Student: The target is ubiquinone biosynthesis O-methyltransferase from Bacteroidales.

Target sequence: MNDFCYVGAETLEIMAGAEKYNAYLERLVLKYIESGKSGNITVLDIGAGIGTFAKKISAKGYQVHCIEPDLQQSEQIKELGLLVDTSIENIDNNSVDFIYSLNVLEHIENDEEIFKVWTGKLKQGGSILIYVPAFNVLYSSFDKSVGHFRRYRKSRLIEIFKEAGLHIEEVRYADTIGFFVSLLYKWINKGNGKINKNSLKFYDKYLFPFNRLFDFLFSKYIGKNVFAVGKRI

Starting binder: SSSSSSALRRRLWRRLERRMARLLSSASSRTRSAFRRLVRLYDRPIDNDGDGGDDDAEALAEAFADFFRAMLSDNPNYLIDFLLLFF

Co-folded model of the target and the binder:
Amino acid sequence: MNDFCYVGAETLEIMAGAEKYNAYLERLVLKYIESGKSGNITVLDIGAGIGTFAKKISAKGYQVHCIEPDLQQSEQIKELGLLVDTSIENIDNNSVDFIYSLNVLEHIENDEEIFKVWTGKLKQGGSILIYVPAFNVLYSSFDKSVGHFRRYRKSRLIEIFKEAGLHIEEVRYADTIGFFVSLLYKWINKGNGKINKNSLKFYDKYLFPFNRLFDFLFSKYIGKNVFAVGKRI
Amino acid sequence: SSSSSSALRRRLWRRLERRMARLLSSASSRTRSAFRRLVRLYDRPIDNDGDGGDDDAEALAEAFADFFRAMLSDNPNYLIDFLLLFF
């Protein structure tokens, strides 16, 4: 058993206050989910945390099933009225239309093998979105403190998706201002692994919205995060 | 398609590059060299079909990191000036 749930829970509470960032993630996930208005789209949220993100997706009319190994967080998800399981093994193969997993794969040592398990849950024609931290140069004591094994590059996500037999629809860096802020955090804080709530709220409110200009200039090359979307053929 | 957007991006970048070069005119040689390396890597055309471009992105990310480190060591006000060019 790892301490992932304890450190992750504090981080998730802080991130829940980042309204602009969470709205971006919601729009990203919805963009790649098929419309649920004319059909029942089954969606799997792997690593759902306390479930507030999954609740927002569910409110758009999708049937969201959460996977969360942490029993305390899993109970919070149940209190929100969402379906939850503590293990991906409880999900039938070839059973879901869409999977999203936000800030999870970096916590898993054998990321290639677990990714194949996740994609096995997709129906044919189903899609998966992975959103993870980018670039080893950004790796700091914060990453260690929350249990990150690694940060990713586009080429690594492409490799993982191809090894799982997926057709890659999109691979992009995201949050270019976050890249620069993370560099400053790494060097000025000299290994303090804690996120300051006020600093995060300041970043989210005042700096994150300027990502359009930074992304216009730099997003082909850099970002704090990288995401990939792939389709099971 | 994206050719007019790419031209706009390069024009905006060249304006920022020139402004930064002026701000760094009194900086240490290490800071100026790190900036020139960053500029060379950003200006390099991407000839690959997508997969090979990730090594170029890694090099550019490291060049940004080296440039920020040099500015912090030289005079932290250069880093503030750099960030202010975007706000």

Tutor: All structures here are modeled, so every effect on binding is a prediction rather than a measurement.

Student: What do Tyr42Gly and Ala61Leu do to the binder?

Tutor: Together they are predicted to weaken binding. They remove a ring from helix 2 and add bulk to helix 3, but neither design can be placed reliably on the target, so contacts offer no explanation. The starting binder remains our reference.

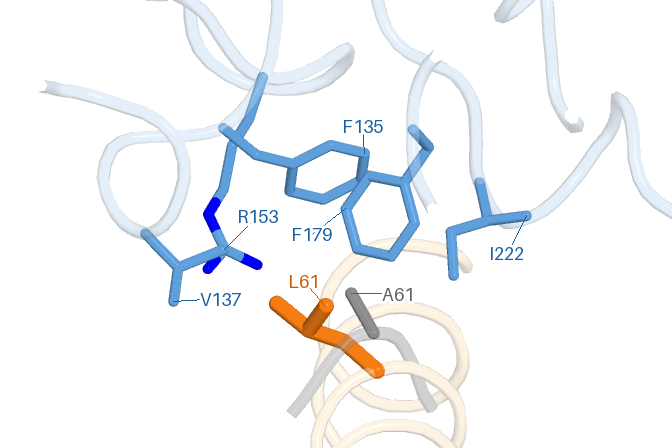
Ala61Leu near target Phe135, Val137 and Phe179, with the old side chain gray, the new one orange and target residues blue. In every panel, a dashed line is a polar contact in that particular model; the text follows the consensus of the predictions, so the two can differ.

Student: And Ala61Gly with Arg69Tyr, both in helix 3?

Tutor: Predicted binding is essentially unchanged. One position loses a methyl group and the other trades charge for a ring, yet the placement stays uncertain. The reference stands.

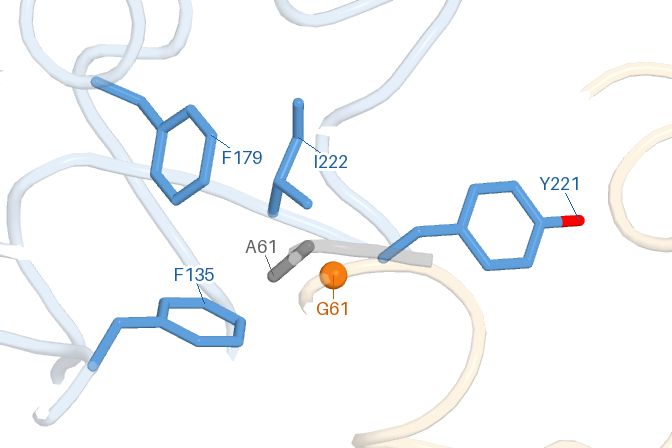
Ala61Gly near target Phe135, Phe179, Tyr221 and Ile222.

Student: What about Phe64Trp and Phe68Asn in that helix?

Tutor: This mutant is expected to reduce affinity and is set aside. One ring grows and the other becomes a small polar amide, but without a dependable pose the cause is unclear.

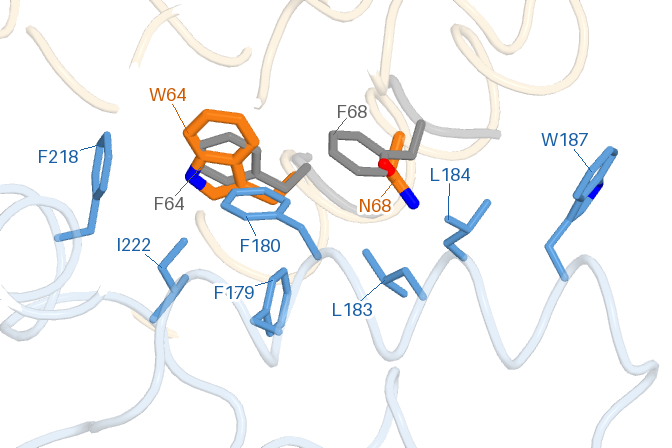
Phe64Trp and Phe68Asn near target Phe179, Phe180, Leu183 and Trp187.

Student: How does Gly50Asp with Leu83Phe fare?

Tutor: It is predicted to boost binding and becomes the reference. A credible pose emerges, with the binder's Phe83, in helix 4, against target Phe180, Leu184 and Phe214. Asp50, in a loop, finds no lasting partner. A ring suits that greasy patch, so Phe83 is the likelier contributor, though the two changes are not separated.

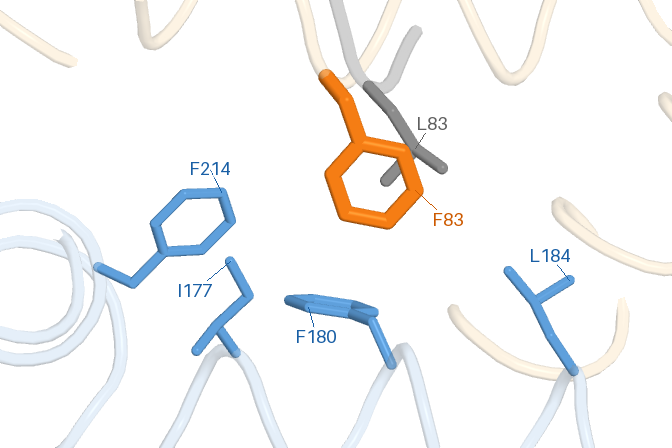
Leu83Phe with target Ile177, Phe180, Leu184 and Phe214.

Student: What happens with Ala65Asp and Phe87Gln?

Tutor: The pair is predicted to strengthen binding greatly, and we carry both forward. In helix 3, Asp65 keeps alanine's contacts with target Val137, Leu183 and Trp187, while adding a salt bridge to Lys186 and hydrogen bonds to Trp187. Those partners plausibly let a charge sit beside a hydrophobic surface. Terminal Gln87 touches target Phe210, as phenylalanine does. Binder Phe64 and Phe82 also gain contacts with target Phe179 and Phe180, respectively.

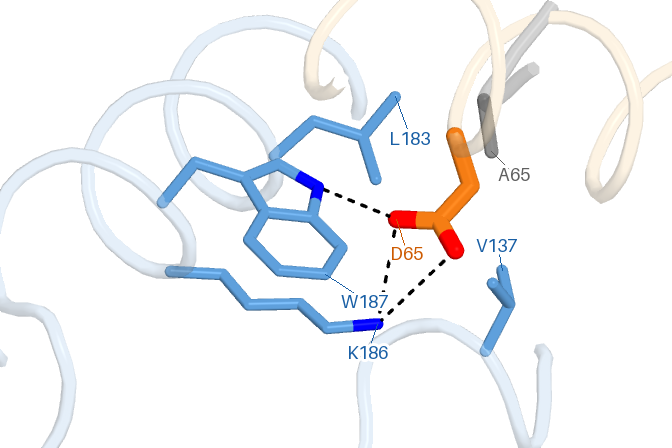
Ala65Asp with target Val137, Leu183, Lys186 and Trp187.

Student: Suppose we take Asp65Val with Phe86Tyr?

Tutor: That is expected to reduce affinity sharply, so we keep the reference. Valine cannot make aspartate's polar bonds and retains only target Val137. In helix 4, Tyr86 keeps target Leu213 and gains Phe210, but loses Phe214, Leu217 and Phe218; its hydroxyl may suit that oily patch poorly. The binder also shifts, and its Asp54 and Asp55 lose their salt bridges to target Arg153.

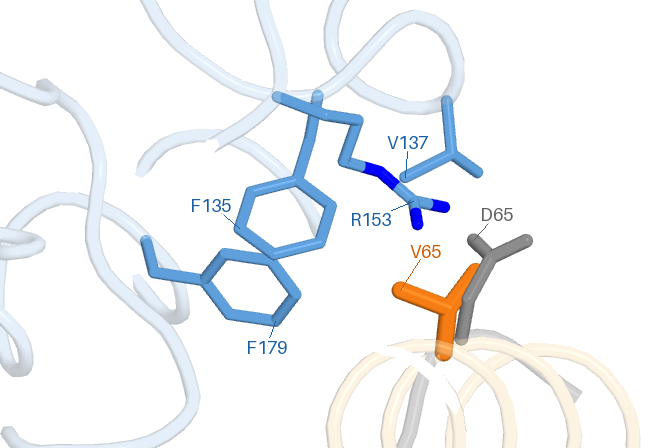
Asp65Val near target Phe135, Val137, Arg153 and Phe179, with the old binder laid onto the new pose.

Student: What about Ser5Arg and Ile80Val?

Tutor: Affinity is expected to stay about level, and neither is kept. In helix 1, Arg5 rests on target Phe216, which serine only grazes. In helix 4, the shorter Val80 exchanges target Phe202 for Tyr203, while binder Phe82 loses target Phe180. Gains and losses may simply cancel.

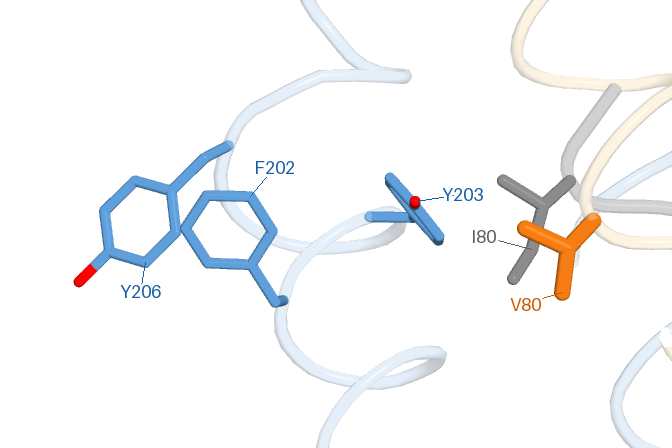
Ile80Val near target Phe202, Tyr203 and Tyr206.

Student: How about Asp55Arg, Ala61Met, Leu79Gln and Leu84Gln together?

Tutor: They are predicted to diminish binding severely and are dropped. The mutant has no trustworthy pose. In the reference, Asp55 pairs with target Arg153, which would repel an arginine, and Ala61 nestles against target Phe135 and Phe179, where methionine may not fit. The leucines in helix 4 have little or no target contact, although replacing them could affect the binder's fold. No single substitution can be blamed.

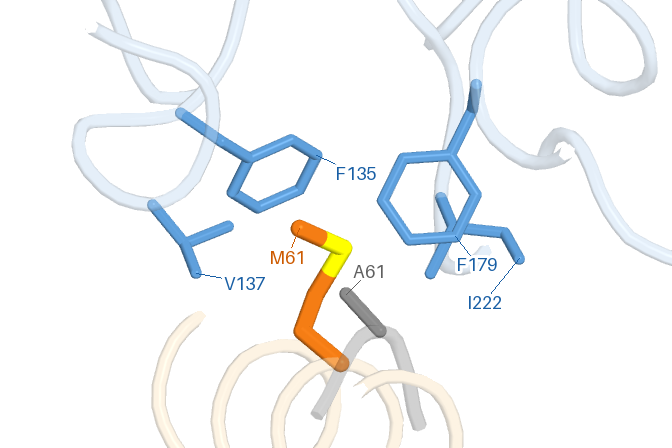
Ala61Met near target Phe135, Val137, Phe179 and Ile222.

Student: And Ser5Tyr with Ala61Ile?

Tutor: This mutant is predicted to weaken binding greatly, leaving the reference in place. Tyr5 lies against target Phe216 and hydrogen-bonds to its backbone, while Ile61 adds target Val137 and Ile222 to alanine's partners. However, binder Asp54 loses its hold on target Lys154, Ser155 and Tyr173. Perhaps the branched side chain props helix 3 away, so that extra local contacts cost others nearby.

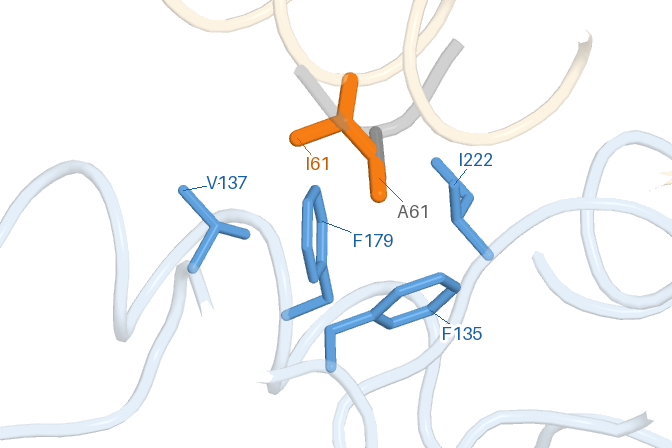
Ala61Ile with target Phe135, Val137, Phe179 and Ile222.

Student: What comes of Leu8Arg and Tyr42Thr?

Tutor: They are expected to reduce affinity substantially, so neither stays. Leu8, in helix 1, sits against target Phe216, which arginine merely brushes. Tyr42 covers target Leu217, Phe218 and Tyr221 and hydrogen-bonds to the Leu217 backbone, whereas threonine just reaches Phe218. Binder Leu12 and Leu60 gain contacts, apparently too little to replace that hydrophobic cover.

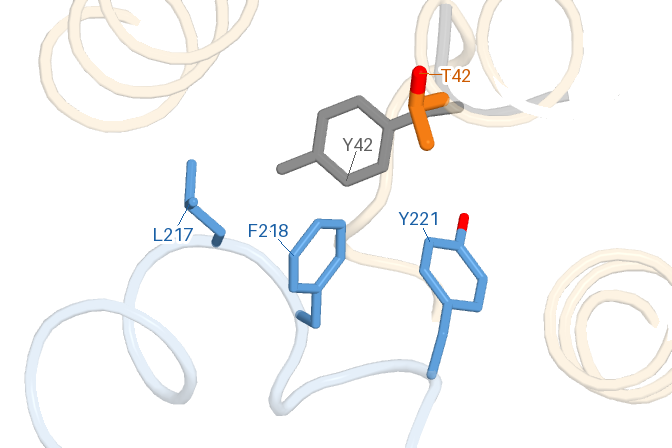
Tyr42Thr with target Leu217, Phe218 and Tyr221.

Student: What about Trp13Met with Ala61Phe?

Tutor: These are predicted to diminish binding drastically and are discarded. No reliable placement remains. Methionine removes the broad helix 1 ring that meets target Phe218, and phenylalanine may crowd target Phe135 and Phe179. Each mutant so far that enlarges position 61 fares worse, suggesting limited room, though each carries other substitutions too.

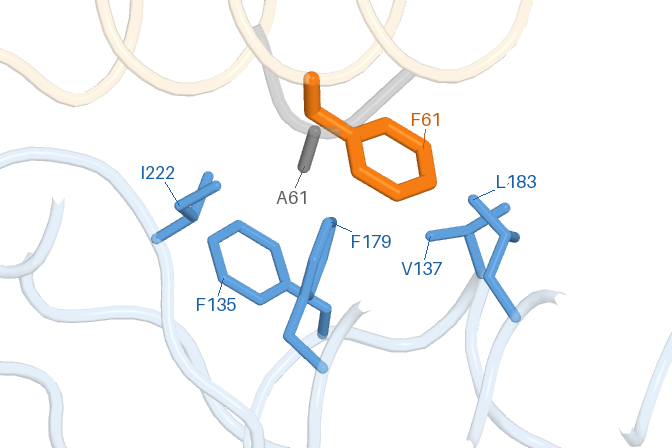
Ala61Phe near target Phe135, Val137, Phe179, Leu183 and Ile222.

Student: And Arg9Val with Phe68Leu?

Tutor: The combination is predicted to weaken binding, so the reference holds. Val9, in helix 1, keeps target Phe216 but loses Leu217. Phe68 spans target Phe180, Leu183 and Leu184, while leucine reaches only Leu183, suggesting that this spot needs a ring's breadth. Binder Glu58 gains hydrogen bonds to the target backbone, but Asp65 loses its salt bridge to target Lys186.

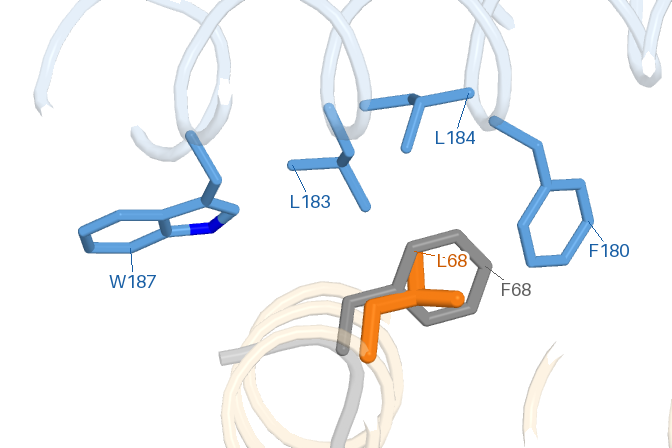
Phe68Leu with target Phe180, Leu183, Leu184 and Trp187.

Student: How do Pro45Val and Ala57Asn behave?

Tutor: They are expected to enhance affinity, and this mutant becomes the reference. Val45 meets target Tyr221, where proline has no lasting contact, and removing proline may also steady helix 2. In helix 3, Asn57 keeps alanine's contact with target Phe135, adds Tyr173 and hydrogen-bonds to the Tyr221 backbone. Binder Arg9 gains a hydrogen bond to the backbone of target Phe216, though a few contacts elsewhere lapse. Either substitution could be responsible.

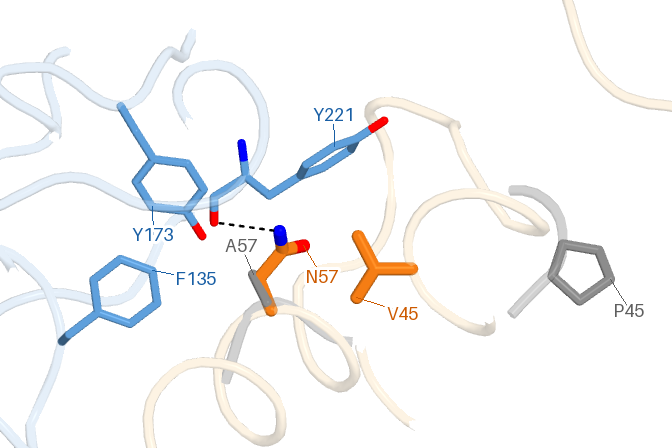
Ala57Asn and Pro45Val with target Phe135, Tyr173 and Tyr221.

Student: What about Ser6Ala, Leu16Ser, Arg30Glu and Gly52Thr?

Tutor: The set is predicted to boost binding, and all four join the reference. Their own contacts hardly explain it. Positions 6 and 30 have no steady target partner before or after. In helix 1, Leu16 skims target Leu213 and Leu217, and serine only Leu213; in the loop, Thr52 newly brushes Tyr221. The benefit may be indirect: binder Asp50 gains a salt bridge to target Lys220, and Asn57 a hydrogen bond to target Tyr173.

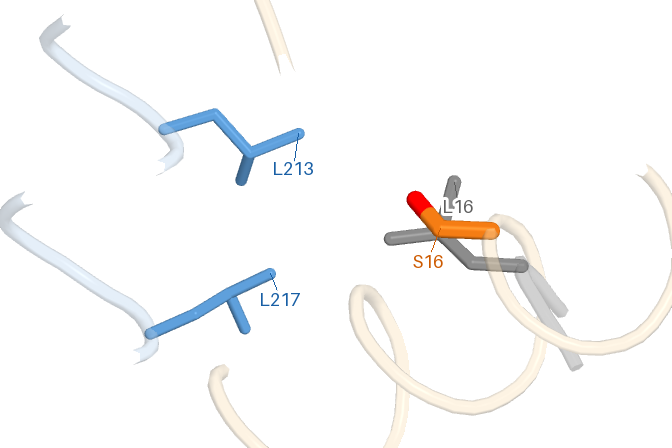
Leu16Ser near target Leu213 and Leu217.

Student: And Tyr42Gly with Asp50Trp?

Tutor: This pair is expected to reduce affinity and is not kept. Glycine gives up all of tyrosine's contacts with target Leu217, Phe218 and Tyr221. Tryptophan forfeits the salt bridge to target Lys220 without finding another partner. Binder Glu58 gains a salt bridge to target Arg153, but Asn57 loses target Phe135 and its bond to Tyr173. Both substitutions plausibly contribute.

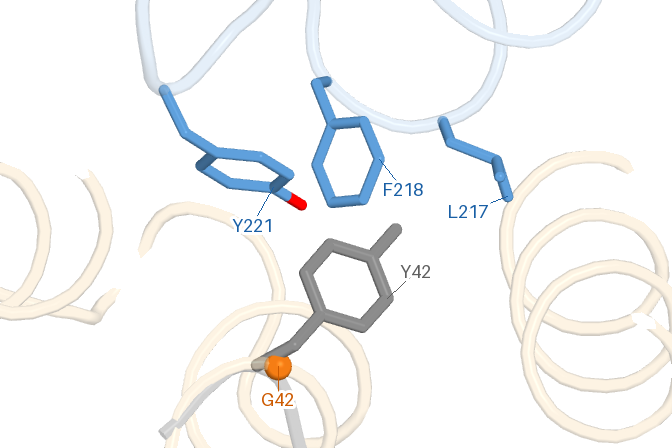
Tyr42Gly with target Leu217, Phe218 and Tyr221.

Student: Which design comes out best overall?

Tutor: The reference carrying Ser6Ala, Leu16Ser, Arg30Glu, Pro45Val, Gly50Asp, Gly52Thr, Ala57Asn, Ala65Asp, Leu83Phe and Phe87Gln. It is predicted to bind far better than the start, with a confidently modeled interface.

Final binder: SSSSSAALRRRLWRRSERRMARLLSSASSETRSAFRRLVRLYDRVIDNDDDTGDDDNEALAEAFDDFFRAMLSDNPNYLIDFFLLFQ

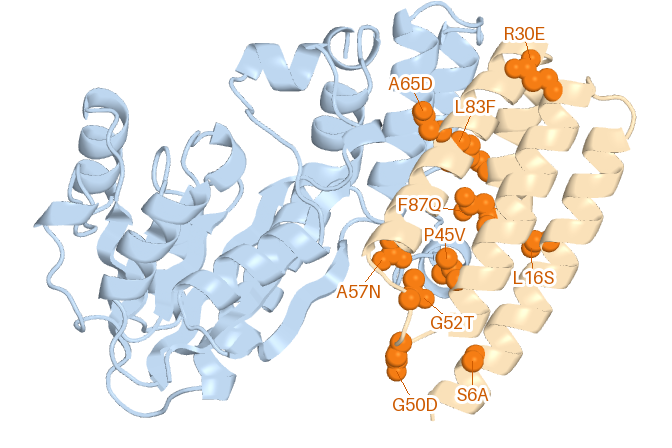
The final complex, with the target pale blue, the binder pale orange and side chains that differ from the start as orange spheres.

Student: So what does this target want from a binder?

Tutor: The predictions favor broad hydrophobic cover with well-placed polar partners, although individual roles are inferred from combined substitutions. Binder phenylalanines at 64, 68, 82, 83 and 86 cover the surface around target Phe179, Phe180, Leu183 and Phe214. Binder Leu8, Trp13, Tyr42 and Val45 extend that cover over target Phe216, Leu217, Phe218 and Tyr221.

Acidic side chains suit binder positions 49 and 50 beside target Lys220, 54 and 55 beside Arg153, and 65 beside Lys186. An amide at 57 can hydrogen-bond to target Tyr173.

The predictions favor keeping binder position 61 small. They argue against shrinking the rings at 13, 42 and 68, adding a hydroxyl at 86, or removing or reversing the charges that face the target's lysines and arginine.